Scientist: The target is an ABM domain-containing protein from Gammaproteobacteria: MIIVKGSFPIKEDEQPDALALVQALASASRGERGCLAYEVYLQADAPRVIMVWQQWSNLDALEIHFGSEHVGAFLDAIPDMIDGDVTSARFDVSSMDGDPIVEEVGEIVPMVLADNIILH

The starting binder is a nanobody: QVQLQESGGGLVQAGGSLTLSCAVSGLTLSNYILGWFRQAPGKEREFVAAIISRGGFAYYTDSVKGRFTISRDNAKNTVFLQMNSLKPEDTAVYYCAALPRSKIFYYTEPEEYDYWGQGTQVTVSS

In silico complex, binder last:
Amino acid sequence: MIIVKGSFPIKEDEQPDALALVQALASASRGERGCLAYEVYLQADAPRVIMVWQQWSNLDALEIHFGSEHVGAFLDAIPDMIDGDVTSARFDVSSMDGDPIVEEVGEIVPMVLADNIILH
Amino acid sequence: QVQLQESGGGLVQAGGSLTLSCAVSGLTLSNYILGWFRQAPGKEREFVAAIISRGGFAYYTDSVKGRFTISRDNAKNTVFLQMNSLKPEDTAVYYCAALPRSKIFYYTEPEEYDYWGQGTQVTVSS
Repeated sequence: MIIVKGSFPIKEDEQPDALALVQALASASRGERGCLAYEVYLQADAPRVIMVWQQWSNLDALEIHFGSEHVGAFLDAIPDMIDGDVTSARFDVSSMDGDPIVEEVGEIVPMVLADNIILH
Repeated sequence: QVQLQESGGGLVQAGGSLTLSCAVSGLTLSNYILGWFRQAPGKEREFVAAIISRGGFAYYTDSVKGRFTISRDNAKNTVFLQMNSLKPEDTAVYYCAALPRSKIFYYTEPEEYDYWGQGTQVTVSS
């Protein structure tokens, strides 16, 4: 599984139009084979920063996505609305489940941090 | 059928400026990431800069950030590299190259680029 995160700082007066473009991109992308999630977020303290969180089943699906017409249209439209640095990151995930909450089958428990993570 | 033709290379003094151009034919540029690579004698071809969209998203190797600017004109099927504050270490053959947009995460990897120009020599004298 592959996770992609993108952050788009938008010009203050362009935020509604940019959000509409990102939501249209998300809607089209959710229809693609291998798209597990395509989520749009606003940063709570800076709502002009639009974040996109994506989950893809494999690399082939992600490559088809970036080659698609709807991604191309988005990449052609969005640069004029940007005010700041666009950032992105790709994470290759070997397991979606992580450590089991319960060692036995079928039980669901709250997410538990590993023992070496100190919550202070 | 697909052709990338570099121009604008030459001899320039340190601190000087040059603009490289790459004319592209046989490709729809909106489907491609355009990049510049350079190769000094006895060295491997190294990434310099890439651009995904008109005037928007560009990537640079650390040694050229703030000095080089990549741009493209899709109407003219041309990509540009503006090189300012040139240093003797910038001396190399500069290559224009095209990468399918599906390969965006491999933009620094010359082996992933489908199409290459012939190269243009840039020589920076002290």

Where do they meet?

Colleague: On a target surface made of helix residues L62, E63, F66, G67, G72, L75, D76 and P79, strand residues V4 and S88 to R90, and loop residues S68 and V86. The nanobody reaches it with CDR2 and CDR3. Numbering runs sequentially along each chain, with no antibody scheme. The structures are all models, so every effect on binding is a prediction.

Scientist: What does F57→L + R101→W do to the nanobody?

Colleague: F57, in CDR2, lies against target L75, I78, P79 and V86, while R101, in CDR3, hydrogen-bonds to the target backbone at F66, G67 and S68. The pair is a large predicted loss, with no reliable pose. Tryptophan cannot reproduce arginine's spread of hydrogen bonds, but either swap could be responsible.

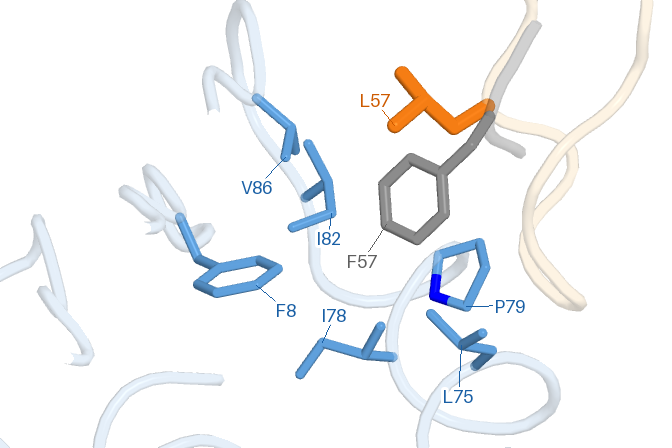
F57→L, overlaid on the earlier pose near target L75, I78, P79 and V86, with the old side chain gray, the new one orange and target residues blue. The close-ups each come from a single predicted structure, whose polar contacts are dashed; a bond that most other predictions lack is treated as absent in the text.

Scientist: And S102→H?

Colleague: S102, in CDR3, rests against target E63. The swap is computed to be strongly unfavorable, and the binder no longer docks convincingly. A ring may be awkward where a small serine sat.

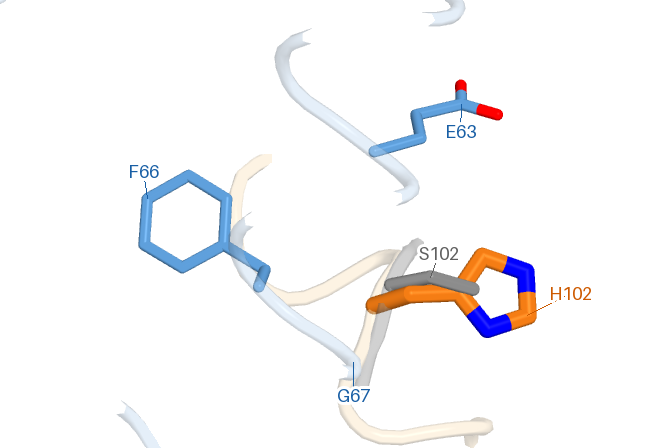
S102→H beside target E63, F66 and G67.

Scientist: What about S102→N?

Colleague: That replaces the same serine beside target E63 with an amide. It is a much poorer predicted binder, with no dependable placement. Being polar is apparently not enough here.

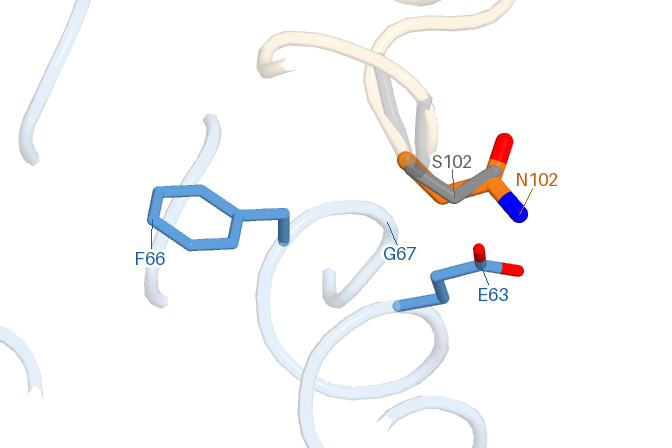
S102→N with target E63, F66 and G67.

Scientist: How does F57→D fare?

Colleague: It changes the ring covering target L75, I78, P79 and V86, and is predicted to be highly deleterious. No clear pose emerges, probably because a carboxylate would shed water against a nonpolar patch with nothing to pair with.

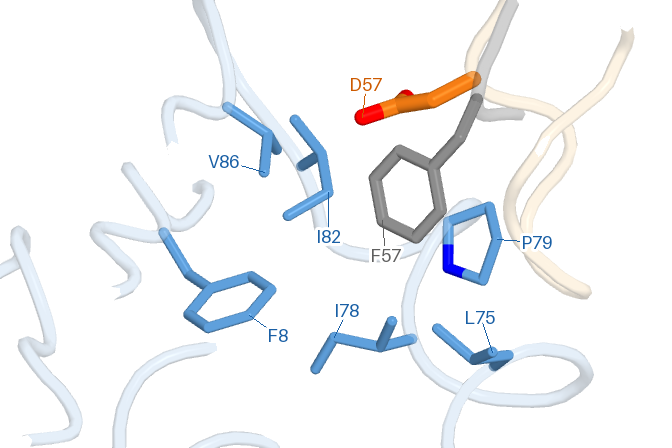
F57→D overlaid on the earlier pose, near target L75, I78, P79 and V86.

Scientist: What happens with S102→R + K103→H?

Colleague: S102 touches target E63, while its CDR3 neighbor K103 has no steady partner. The step is a large predicted loss and leaves the docking uncertain. Arginine might seem a match for glutamate, but its bulk may not fit, and the lysine swap could also contribute.

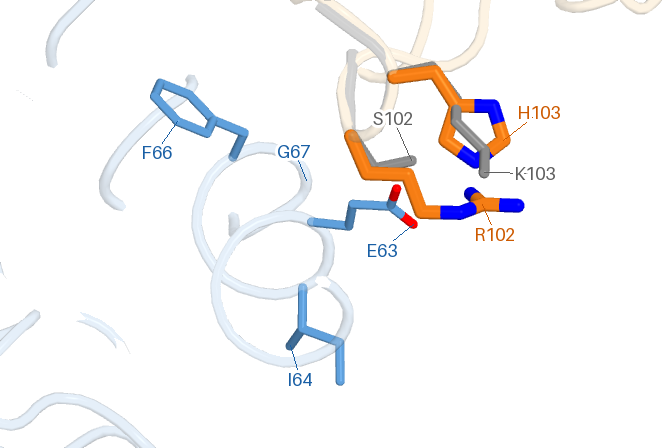
S102→R + K103→H overlaid on the earlier pose, by target E63, I64, F66 and G67.

Scientist: And I104→N + Y106→F?

Colleague: Both are in CDR3. I104 leans on target F66, and Y106 grazes target L59, E63 and R90. Together the swaps are computed to be very unfavorable, without a trustworthy pose. An amide is likely a poor partner for the F66 ring, though the missing tyrosine hydroxyl may matter too.

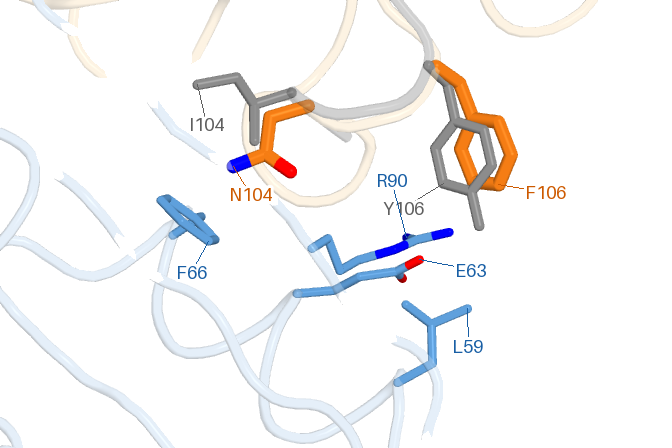
I104→N + Y106→F overlaid on the earlier pose, near target L59, E63, F66 and R90.

Scientist: What of R54→F + I104→V?

Colleague: R54, in CDR2, just brushes target D76, and I104 meets target F66. This is a poorer predicted binder, again with no settled pose. Valine may fall short of the ring, or phenylalanine may suit the aspartate badly.

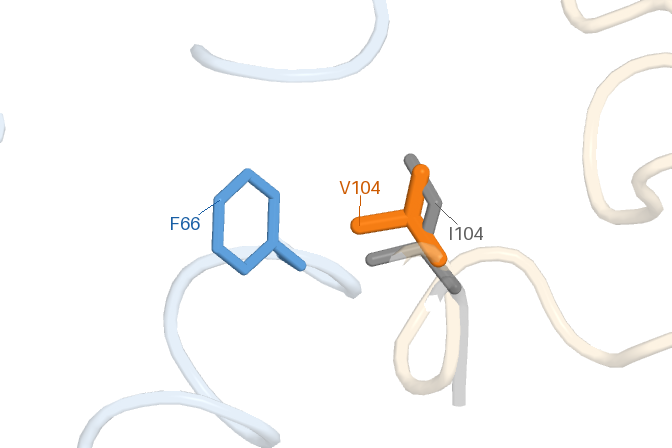
I104→V next to target F66.

Scientist: What does F105→G do?

Colleague: F105, in CDR3, nestles among target V4, F66 and R90. Removing its side chain is predicted to be severely deleterious, and no firm pose remains. The ring probably anchors the loop across helix and strands, whereas glycine leaves a gap and adds flexibility.

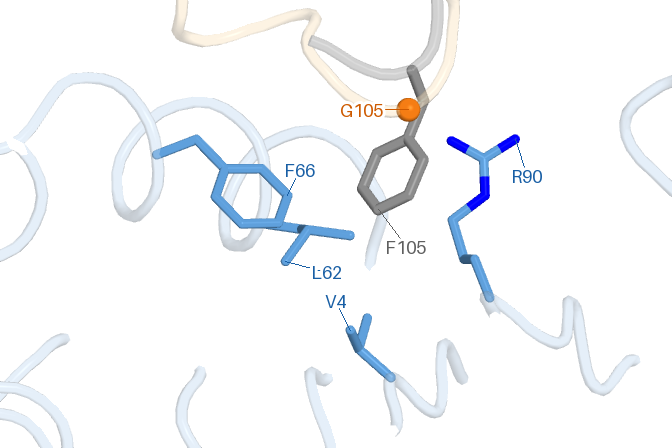
F105→G among target V4, L62, F66 and R90.

Scientist: And S102→D?

Colleague: The serine against target E63 becomes an acid. That is a large predicted loss, with no reliable docking. Like charges may repel, but neutral replacements also lose, so fit is probably part of it. The starting design is still the current lead.

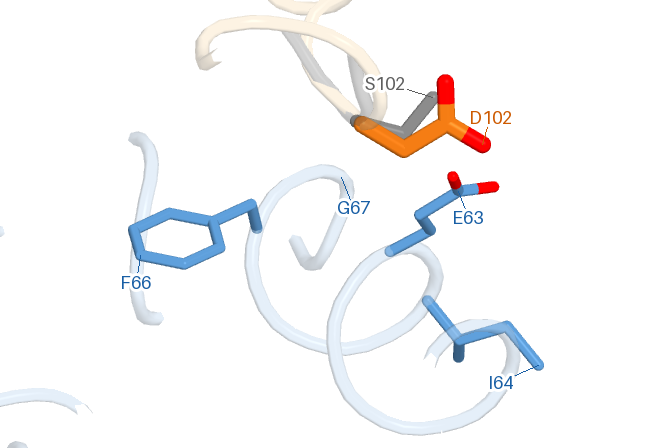
S102→D overlaid on the earlier pose, beside target E63, I64, F66 and G67.

Scientist: How about S53→G + I104→L?

Colleague: S53, in CDR2, sits against target L75, and I104 against target F66. The pair is computed to be favorable and becomes the current lead. G53 only skims target D76, while L104 keeps the F66 contact. Leucine branches farther from the backbone and may meet the ring more comfortably, but this step cannot separate the swaps.

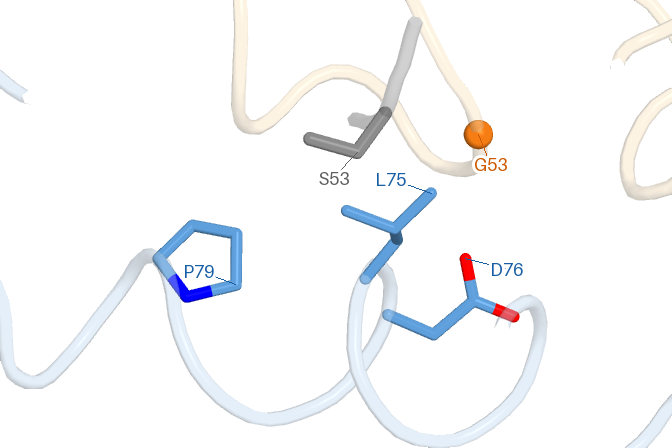
S53→G near target L75, D76 and P79.

Scientist: What does R54→Y + S102→F do to that lead?

Colleague: There, R54 lies against target D76 and forms backbone hydrogen bonds with it, while S102 still meets target E63. The result is a far poorer predicted binder with no credible pose. Crowding at 102 would fit the earlier steps, though the tyrosine may share the blame.

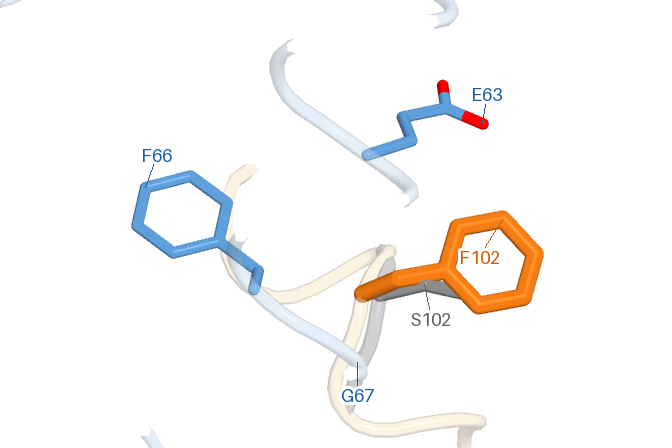
S102→F overlaid on the earlier pose, by target E63, F66 and G67.

Scientist: And F57→G + L104→Y?

Colleague: F57 covers target L75, I78, P79 and V86, and L104 touches target F66. The step is predicted to be strongly deleterious, leaving the binder's position unresolved. It alters two nonpolar contacts, plausibly emptying one and overfilling the other.

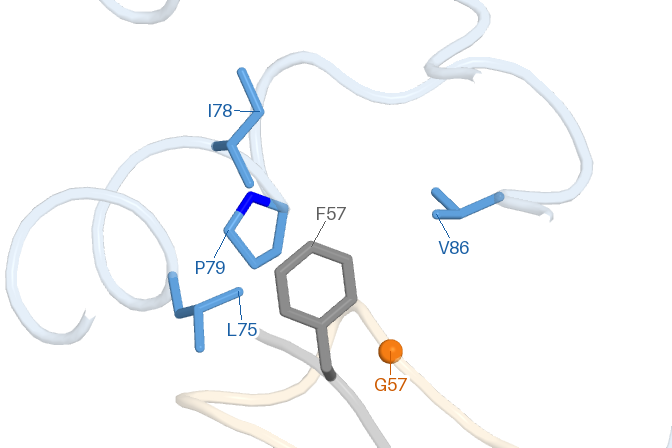
F57→G with target L75, I78, P79 and V86.

Scientist: What about F57→L alone?

Colleague: The ring on that same target patch becomes a smaller nonpolar side chain. It is a predicted gain, and joins the current lead. L57 touches only P79 and V86, but binder K65 gains a salt bridge with target D85, and binder F105 reaches target A89. Leucine may let the nanobody settle differently while keeping the patch partly covered. That casts suspicion on R101→W in the first step, although the background differs.

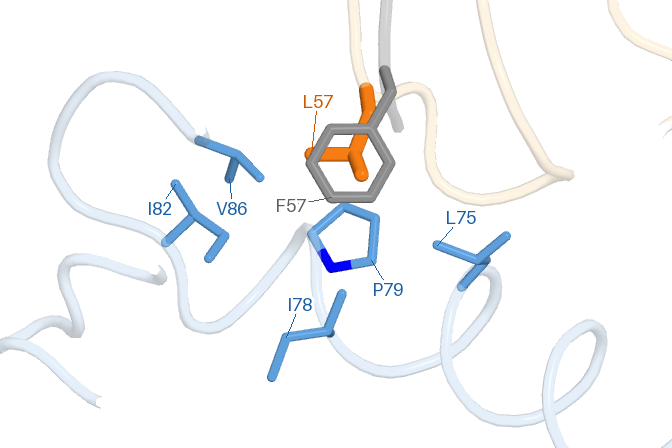
F57→L near target L75, I78, P79 and V86.

Scientist: And reverting with G53→S?

Colleague: G53 has only a glancing contact with target D76. The swap is predicted to be neutral, so glycine stays. Serine touches target L75 and hydrogen-bonds to its backbone, and binder R101 gains a bond to the target backbone at G67, yet these bring no clear benefit. It suggests I104→L supplied the earlier gain.

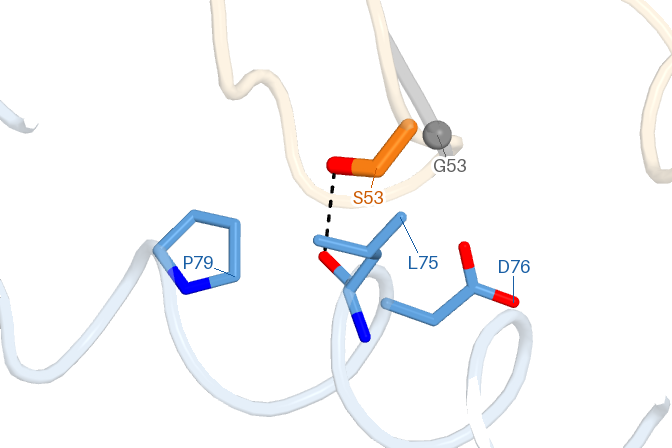
G53→S beside target L75, D76 and P79.

Scientist: What comes of R54→L + Y106→Q?

Colleague: R54 contacts target D76, including through a backbone hydrogen bond, and Y106 now hydrogen-bonds to target R90. Predicted binding is essentially unchanged, and neither swap is kept. L54 preserves both D76 contacts, while Q106 only grazes target E63 and R90. Neither original side chain seems essential, unless the effects cancel.

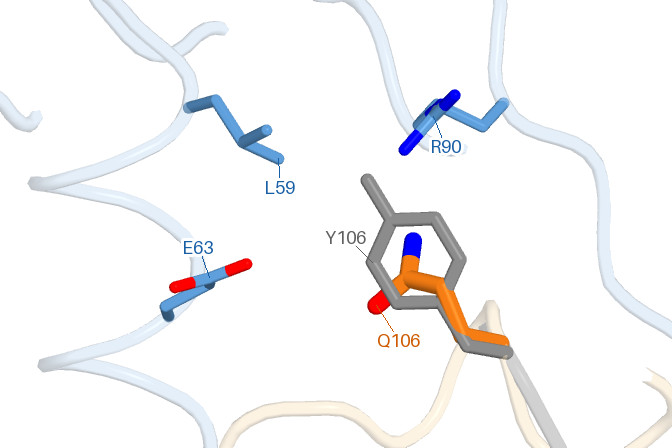
Y106→Q near target L59, E63 and R90.

Scientist: And T28→D + Y106→E?

Colleague: T28, in CDR1, makes no lasting target contact, and Y106 has its hydrogen bond to target R90. This is a better predicted binder, and it becomes the current lead. E106 forms a salt bridge with R90, while D28 stays off the interface. The charge pair is the likely reason, especially as the step with glutamine gave no gain, but neither swap is tested alone.

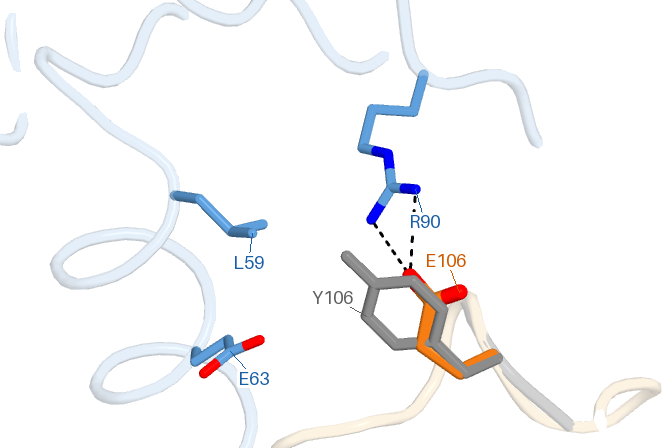
Y106→E with target L59, E63 and R90.

Scientist: How does G56→N + S102→H fare?

Colleague: G56, in CDR2, lightly touches target P79, and S102 rests on target E63. The pair is computed to be unfavorable, so the lead stands. A pose survives this time, with N56 and H102 keeping those contacts, but binder R101 loses its contact with target L75 and binder K103 its contact with target E63. Histidine may nudge its neighbors out of place, though asparagine could contribute.

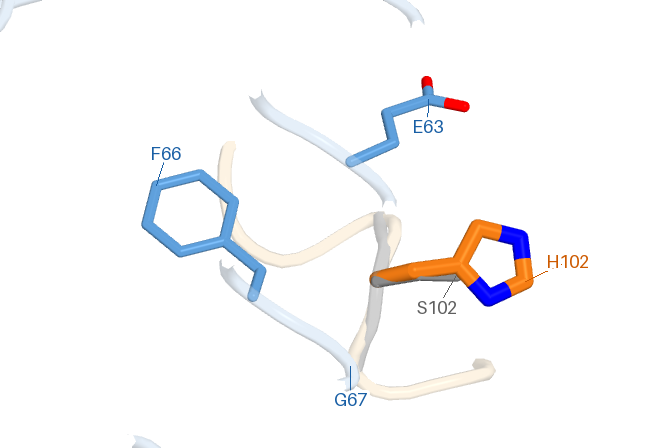
S102→H beside target E63, F66 and G67.

Scientist: Which design comes out best overall?

Colleague: The one carrying T28→D + S53→G + F57→L + I104→L + Y106→E, a far better predicted binder than the start, with a confidently modeled interface: QVQLQESGGGLVQAGGSLTLSCAVSGLDLSNYILGWFRQAPGKEREFVAAIIGRGGLAYYTDSVKGRFTISRDNAKNTVFLQMNSLKPEDTAVYYCAALPRSKLFEYTEPEEYDYWGQGTQVTVSS

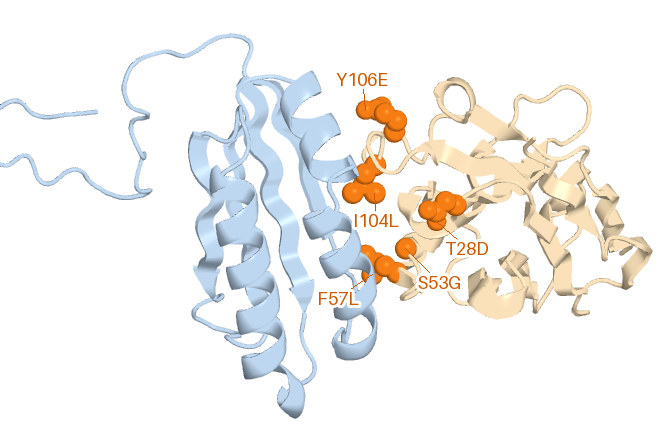
The final complex, with the target pale blue, the binder pale orange and side chains that differ from the start as orange spheres.

Scientist: So what does this target want from a binder?

Colleague: The predictions favor a nonpolar center with matched charges around it. Binder F105 spans target V4, F66, S88, A89 and R90, with L104 also against F66. Binder L57 covers target P79 and V86, where a medium-sized hydrophobic residue appears to suit best. Binder R101 hydrogen-bonds to the target backbone from F66 to S68 and lies against G67 and L75.

Around these, the models favor an acid at binder 106 facing target R90. Binder K103 pairs with target E63 and binder R54 with target D76, although leucine appears tolerated at 54. Binder 53 accepts glycine or serine, while 102 is best left as serine, since every variant with something larger there is a predicted loss.

The predictions also argue against an acid at binder 57 or glycine at 105. Tryptophan at 101, aromatics at 54, glycine at 57, and asparagine, valine or tyrosine at 104 look risky too, though each appears only alongside another swap.